Researcher: The target is a Knr4/Smi1-like domain-containing protein: MNYSQVEQFIKENVEDDDFTGRISIEKINEIQESLNVKLPESYKWFLKNYGAGGIYGVDILGHGKVSPRVVTVTENYRNHYGLIDGIVVIEYVDEFSYCLDTNKMEGGECPVILWENQEDYGRTVADNFLYFFMEELEESKENWEEDEDWEDEE

The starting nanobody, numbered sequentially, is: QVQLVESGGSLVQPGGSLRLSCAASGRTSALRAMGWFRQAPGKEREFVAAIRLRGSSTNYADSAKGRFTLSRDNTKNTVYLQMNSLKPDDTAVYYCAARILFSAEYAEEIFTYWGQGTQVTVSS

The two are predicted to dock like this:
Amino acid sequence: MNYSQVEQFIKENVEDDDFTGRISIEKINEIQESLNVKLPESYKWFLKNYGAGGIYGVDILGHGKVSPRVVTVTENYRNHYGLIDGIVVIEYVDEFSYCLDTNKMEGGECPVILWENQEDYGRTVADNFLYFFMEELEESKENWEEDEDWEDEE
Amino acid sequence: QVQLVESGGSLVQPGGSLRLSCAASGRTSALRAMGWFRQAPGKEREFVAAIRLRGSSTNYADSAKGRFTLSRDNTKNTVYLQMNSLKPDDTAVYYCAARILFSAEYAEEIFTYWGQGTQVTVSS
Repeated sequence: MNYSQVEQFIKENVEDDDFTGRISIEKINEIQESLNVKLPESYKWFLKNYGAGGIYGVDILGHGKVSPRVVTVTENYRNHYGLIDGIVVIEYVDEFSYCLDTNKMEGGECPVILWENQEDYGRTVADNFLYFFMEELEESKENWEEDEDWEDEE
Repeated sequence: QVQLVESGGSLVQPGGSLRLSCAASGRTSALRAMGWFRQAPGKEREFVAAIRLRGSSTNYADSAKGRFTLSRDNTKNTVYLQMNSLKPDDTAVYYCAARILFSAEYAEEIFTYWGQGTQVTVSS
């Protein structure tokens, strides 16, 4: 999996306002300082190029047009839901969240985990953010197209 | 934690049909795929069929294509394996499996949760 494949997927499928837009290295450094973590290279690439958002109902936390929601959501989870230091919330999906486990950084990347509550440390769902992001986009597109096909059969 | 409970295994004659079911309970909302593996006596456990729980993509082993159909209920908590035209070679313990890992593969190593299995015996 490489960045060009993901960039091409996004280019072919993106609509206005799907992403909040590029952010500066300084803002990325501010995120890392606020959370006291080193972010994986692939998630920093996402922030630098897209800010926050997604396609087909995928909604990756990052830096909004005004505020860094990845920081505010992660801090809220640390303060109120028992999230341990080093874990960064990158997507909230109703009953659970996907997070970066920066405590397991290797070669500039870390796993993505599923986190539900204080009793679970989390289980790995992808080896790194880039693979997680591309797979989630592809699966969500397939799900989106299934719904459209359903409607067309009338 | 996710628990998987299989049912429907039985003794049938060659050419017969069976429907296996697998009910998932617990923290099921994060499951990405569910499916079936089987293990015949003295053999390694092998992939039979799986369905992606987001989208509707199914995948079948060559030995199952055309004879077995995998489906799920609307709640996505139960999957079914309809097995038709059964042969003695289909005799095995059938295991339900589920995963949370993002992957395009169906190797048993990537499946996180397993049922205890249900016996299917095809004998005249």

Modeller: However plausible, the structures and binding effects here are all computed, not measured.

Researcher: The first step changes the binder's alanine 30 to asparagine and arginine 32 to isoleucine, in CDR1. Ala30 rests on target Phe96 and Leu114; Arg32 forms a salt bridge with target Glu139. Help, hindrance or neither?

Modeller: A predicted hindrance, so the parent stays. No reliable pose emerges. Putting a polar group against hydrophobic residues or removing a charge pair could each be responsible.

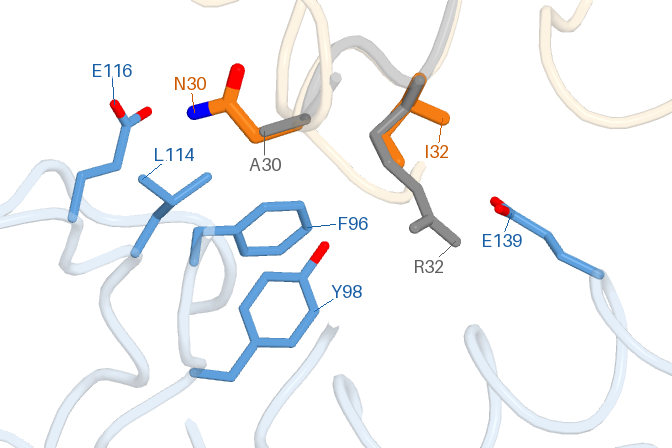
Alanine 30 to asparagine and arginine 32 to isoleucine, overlaid on the parent's pose near target Phe96, Leu114 and Glu139, with old side chains gray, new ones orange and target residues blue. Only one of the repeated predictions is pictured each time, with dashes for its possible hydrogen bonds; the text goes by what most predictions agree on, which may be fewer bonds.

Researcher: Next is leucine 101 to threonine in CDR3, where the leucine lies against target Val125. Stronger binder, weaker binder or no change?

Modeller: Stronger, by prediction, and it becomes the parent. Thr101 only grazes target Thr124 and Val125, but binder Arg27 gains a salt bridge with target Glu95, and binder Phe102 reaches target Glu139. The smaller side chain may let the loops settle better.

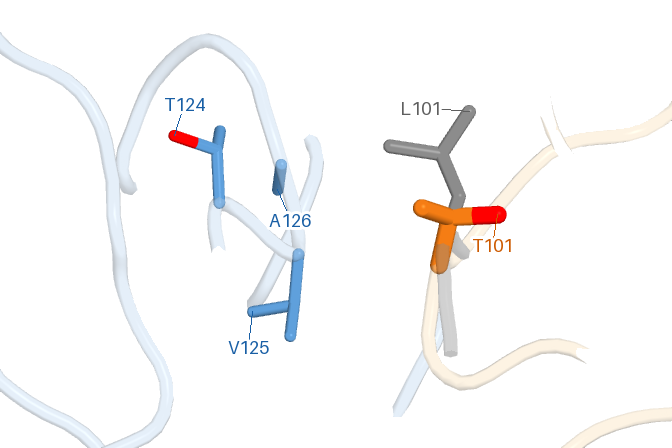
Leucine 101 to threonine, beside target Thr124 and Val125.

Researcher: Now serine 29 to glycine with phenylalanine 102 to leucine. Ser29 brushes target Phe96. Phe102 hydrogen-bonds to target Val125, backbone to backbone, and contacts its Tyr98, Val125, Phe132, Glu135, Glu136 and Glu139. What happens to the bound state?

Modeller: It is predicted to be stabilised, and both mutations carry forward. Gly29 still brushes Phe96. Leu102 keeps the backbone bond and sits against Val125, Phe132 and Glu135. Binder Arg54 gains a salt bridge with target Glu136, while Arg27 loses its bridge. Leucine may leave room for Arg54, though neither mutation is isolated.

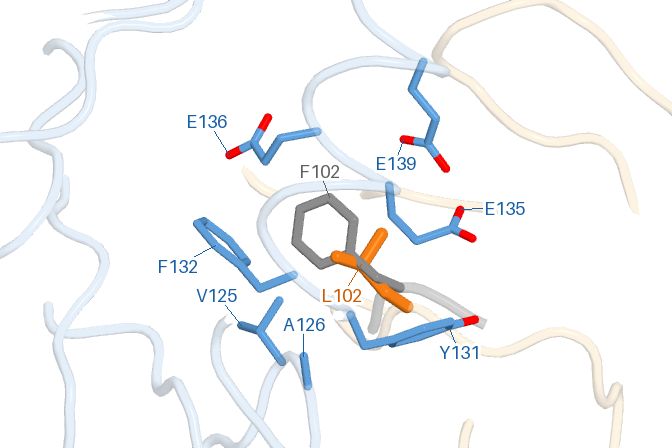
Phenylalanine 102 to leucine, among target Val125, Phe132 and Glu135.

Researcher: Take serine 56 to valine in CDR2 and isoleucine 100 to valine in CDR3. Ser56 skims target Glu142 and Glu146; Ile100 leans on target Leu114 and Arg123. Does this improve or spoil binding?

Modeller: It is predicted to spoil it, so neither is kept. Val56 still only skims the glutamates. Val100 holds Leu114 but loses Arg123, as does binder Gln1. The shorter side chain may underfill that spot, or valine may suit the acidic surroundings of 56 poorly.

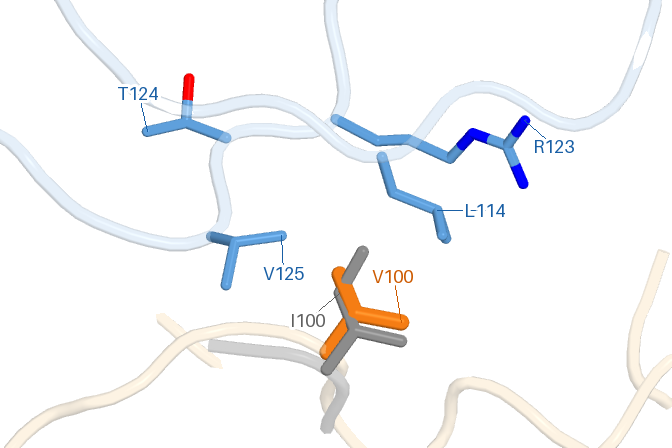
Isoleucine 100 to valine, near target Leu114 and Arg123.

Researcher: What is your verdict on glycine 29 to leucine with leucine 102 to tyrosine? Gly29 hardly meets target Phe96, while Leu102 has its backbone bond and packing at target Val125, Phe132 and Glu135.

Modeller: A large predicted hindrance, and the parent stands. There is no trustworthy pose to inspect. Both mutations add bulk, so crowding at either site is possible.

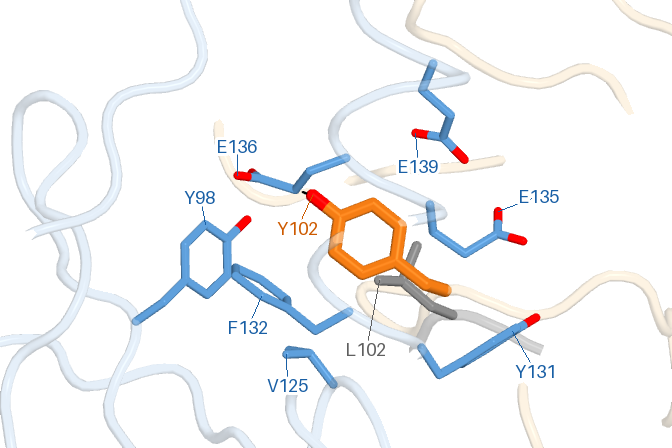
Leucine 102 to tyrosine, with target Val125, Phe132 and Glu135.

Researcher: Consider alanine 30 to proline and threonine 112 to glutamate. Ala30 still rests on target Phe96 and Leu114; Thr112, in CDR3, has no consistent partner. Stronger, weaker or unchanged?

Modeller: Stronger in the prediction, making this the parent. Pro30 keeps both hydrophobic contacts, and Glu112 lightly touches target Arg123, which loses its bond to binder Gln1. Binder Arg54 and Ser56 gain hydrogen bonds to target Tyr98 and Glu142, respectively. Proline may stiffen CDR1 and glutamate may complement the arginine's charge, but their shares are unknown.

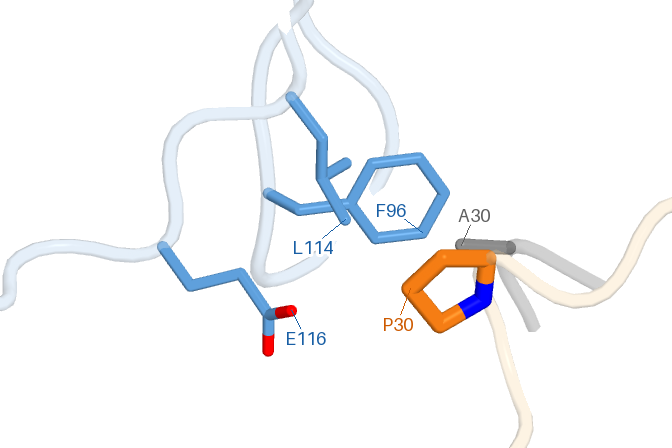
Alanine 30 to proline, beside target Phe96 and Leu114.

Researcher: How does serine 56 to arginine affect the bound state? The serine hydrogen-bonds to target Glu146 and, through its backbone, to Glu142.

Modeller: It is predicted to be essentially unaltered, so serine stays. Arg56 keeps the backbone bond, loses the Glu146 bond and forms no salt bridge. Merely placing a positive charge near glutamates seems insufficient.

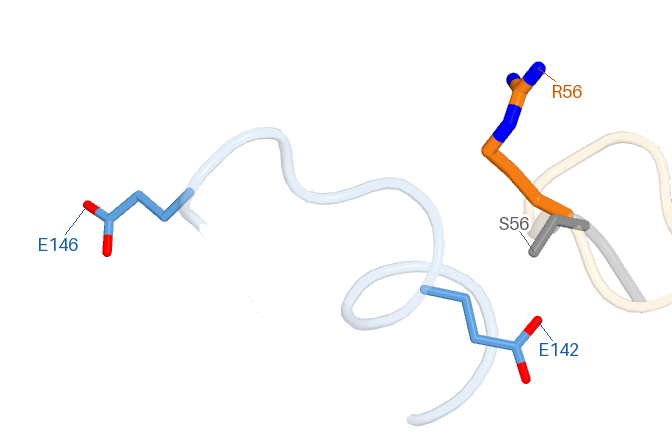
Serine 56 to arginine, near target Glu142 and Glu146.

Researcher: Then serine 56 to threonine with serine 57 to arginine. Ser56 has those same bonds, and Ser57 hydrogen-bonds to target Glu142. Is binding improved or spoiled?

Modeller: Improved, by prediction, and both join the parent. Thr56 keeps the backbone bond and nestles against Glu146. Arg57 forms salt bridges with target Glu135, Glu138 and Glu142, and binder Arg27 regains target Glu95. Those glutamates line one helix face, which plausibly suits a long, positive side chain, although threonine may contribute too.

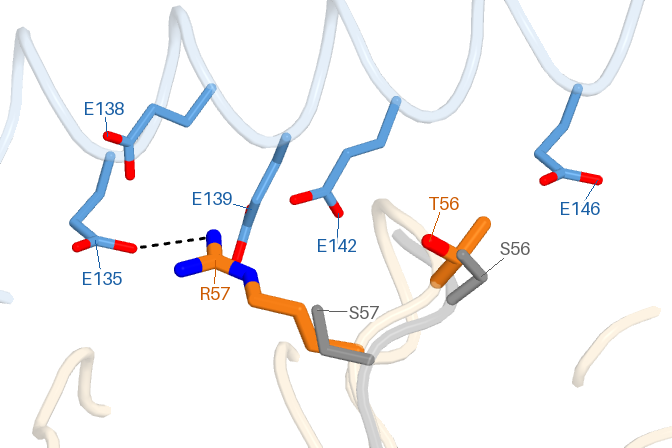
Serine 57 to arginine and serine 56 to threonine, along target Glu135, Glu138, Glu142 and Glu146.

Researcher: Glycine 55 to serine comes with leucine 102 to phenylalanine. Gly55's backbone bonds to target Asn143; Leu102 contacts target Val125, Tyr131, Phe132 and Glu135. Help, hindrance or neither?

Modeller: A major hindrance in the model; both are dropped. Ser55 bonds to target Glu142 instead of Asn143. Phe102 trades Tyr131 for target Tyr98 and Glu136, while binder Arg32 loses its bonds to those same residues, and Arg27 loses its bridge. The ring may displace Arg32, or losing glycine may distort CDR2.

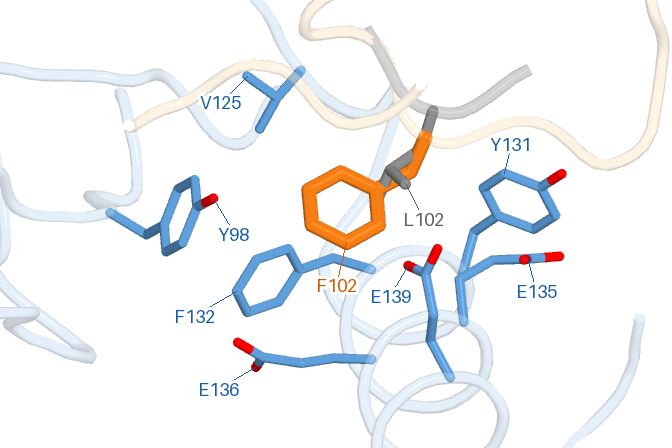
Leucine 102 to phenylalanine, among target Tyr98, Val125, Phe132 and Glu136.

Researcher: Which bin takes arginine 54 to phenylalanine: stronger, weaker or no change? This CDR2 arginine hydrogen-bonds to target Tyr98, pairs with Glu136 and lies against Glu139.

Modeller: Much weaker, as predicted, so arginine remains. Phe54 retains only the Glu139 packing. Binder Arg27, Gly55 and Arg57 also lose links to target Glu95, Asn143 and Glu135, respectively. A ring cannot replace the charge or hydrogen bonding, which apparently help seat the whole loop.

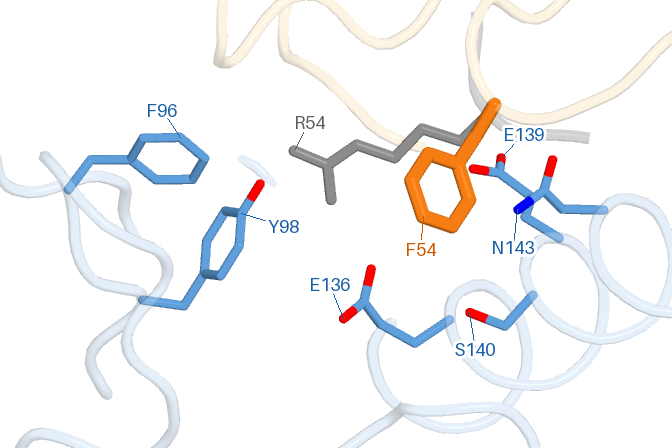
Arginine 54 to phenylalanine, near target Tyr98, Glu136 and Glu139.

Researcher: What about glycine 55 to lysine with serine 103 to leucine? Gly55 has its bond to target Asn143, and Ser103, in CDR3, just reaches target Tyr131. How does the bound state respond?

Modeller: It is greatly destabilised in the prediction, and the parent is retained. Lys55 bridges to target Glu135 and Glu138, but binder Arg57 loses both, and Asn143 loses its bond to position 55. Leu103 only grazes target Val125 and Asp127. New bridges from binder Arg54 and Lys76 evidently don't compensate. Lysine may compete with Arg57, though leucine could share the blame.

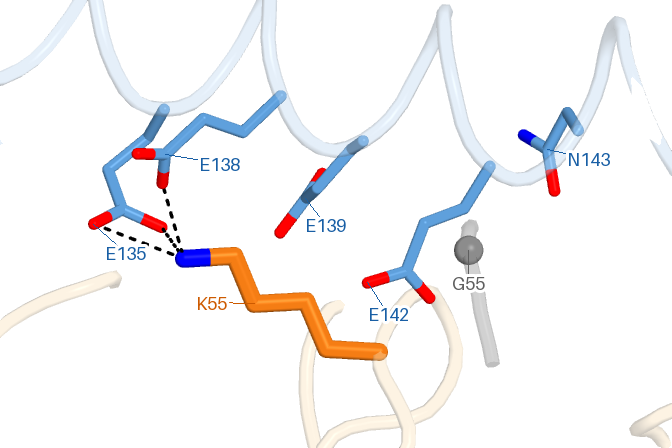
Glycine 55 to lysine, by target Glu135, Glu138 and Asn143.

Researcher: Does arginine 27 to tyrosine with leucine 102 to tyrosine improve or spoil binding? Arg27, in CDR1, pairs with target Glu95; Leu102 sits among target Val125, Tyr131, Phe132 and Glu135.

Modeller: It is expected to spoil it badly, and neither is adopted. No dependable pose appears, as with the earlier Tyr102 variant. That casts suspicion on tyrosine there, but each time another mutation accompanies it.

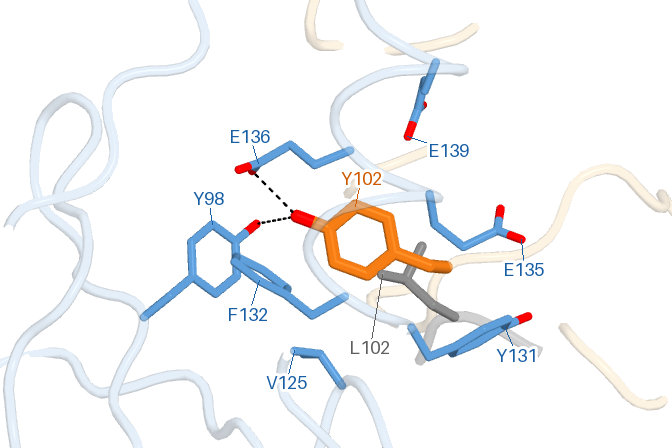
Leucine 102 to tyrosine, with target Val125, Tyr131 and Phe132.

Researcher: And your verdict on arginine 27 to tyrosine alone, replacing that partner of target Glu95?

Modeller: A large predicted hindrance, so Arg27 stays. Tyr27 makes only glancing contact with target Glu95 and Phe96, and binder Arg54 and Gly55 lose their bonds to target Tyr98 and Asn143. Lost charge probably matters, though an earlier step improves despite losing this bridge. The previous result therefore need not come from Tyr102.

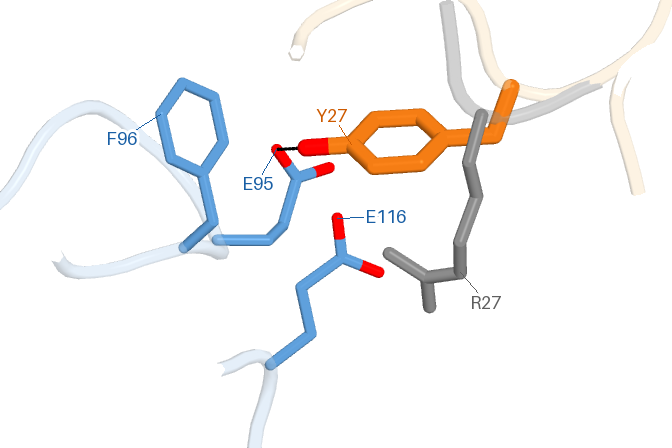
Arginine 27 to tyrosine, beside target Glu95 and Phe96.

Researcher: Arginine 52 to histidine alters a CDR2 residue that bridges to target Glu135 and Glu139. Stronger, weaker or no change?

Modeller: No real predicted change, and the parent is kept. His52 scarcely reaches Glu139, while binder Arg54 gains a backbone bond to target Asn143. Neighbouring arginines already engage both glutamates, perhaps making these bridges dispensable.

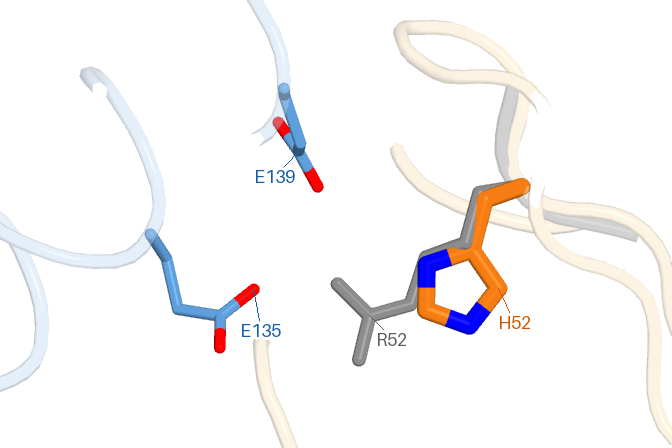
Arginine 52 to histidine, near target Glu135 and Glu139.

Researcher: What do glycine 55 to alanine and isoleucine 100 to leucine do to the bound state? Gly55 bonds to target Asn143, and Ile100 contacts target Leu114 and Arg123.

Modeller: They are predicted to destabilise it sharply and are discarded. Leu100 keeps both contacts. Ala55 presses on target Glu139 and Glu142 without the Asn143 bond, while binder Thr56 loses its bond to Glu142 and Arg57 its bridge to target Glu135. This suggests CDR2 needs glycine's small size or backbone freedom, though position 55 never changes alone.

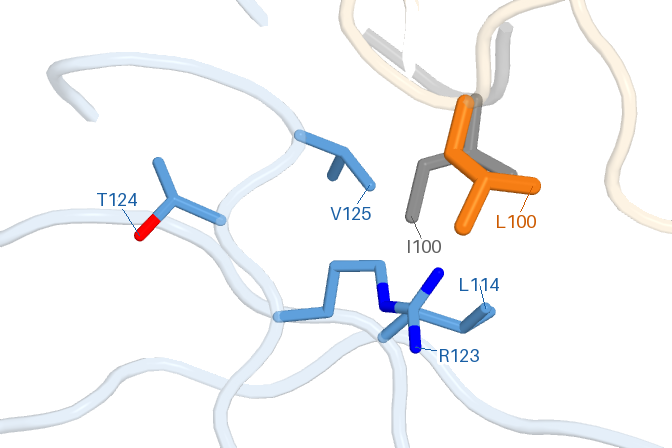
Isoleucine 100 to leucine, against target Leu114 and Arg123.

Researcher: Which design is best overall?

Modeller: The parent carrying Gly29, Pro30, Thr56, Arg57, Thr101, Leu102 and Glu112. It is predicted to bind far better than the start, with moderate confidence in its interface: QVQLVESGGSLVQPGGSLRLSCAASGRTGPLRAMGWFRQAPGKEREFVAAIRLRGTRTNYADSAKGRFTLSRDNTKNTVYLQMNSLKPDDTAVYYCAARITLSAEYAEEIFEYWGQGTQVTVSS

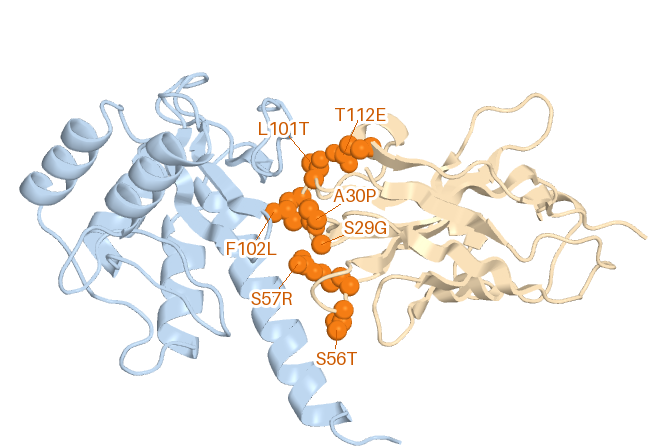
The whole final complex, with the target pale blue, the binder pale orange and side chains that differ from the start as orange spheres.

Researcher: What does this target want from a binder?

Modeller: The predictions favor well-placed positive charge: binder Arg32, Arg54 and Arg57 against the target's acidic helix from Glu135 to Glu142, and Arg27 by target Glu95. Arginine seems optional at binder positions 52 and 56.

They also favor modest nonpolar side chains: binder Pro30 on target Phe96 and Leu114, Ile100 on Leu114 and Arg123, and Leu102 among Val125, Tyr131 and Phe132. Binder Leu102 bonds to the backbone of target Val125, and the small, polar Thr101 to that of Thr124.

The clearest things to avoid are aromatic replacements for binder Arg27 and Arg54. On the weaker evidence of paired mutations, the predictions also favor keeping glycine at 55, isoleucine at 100 and leucine rather than a ring at 102.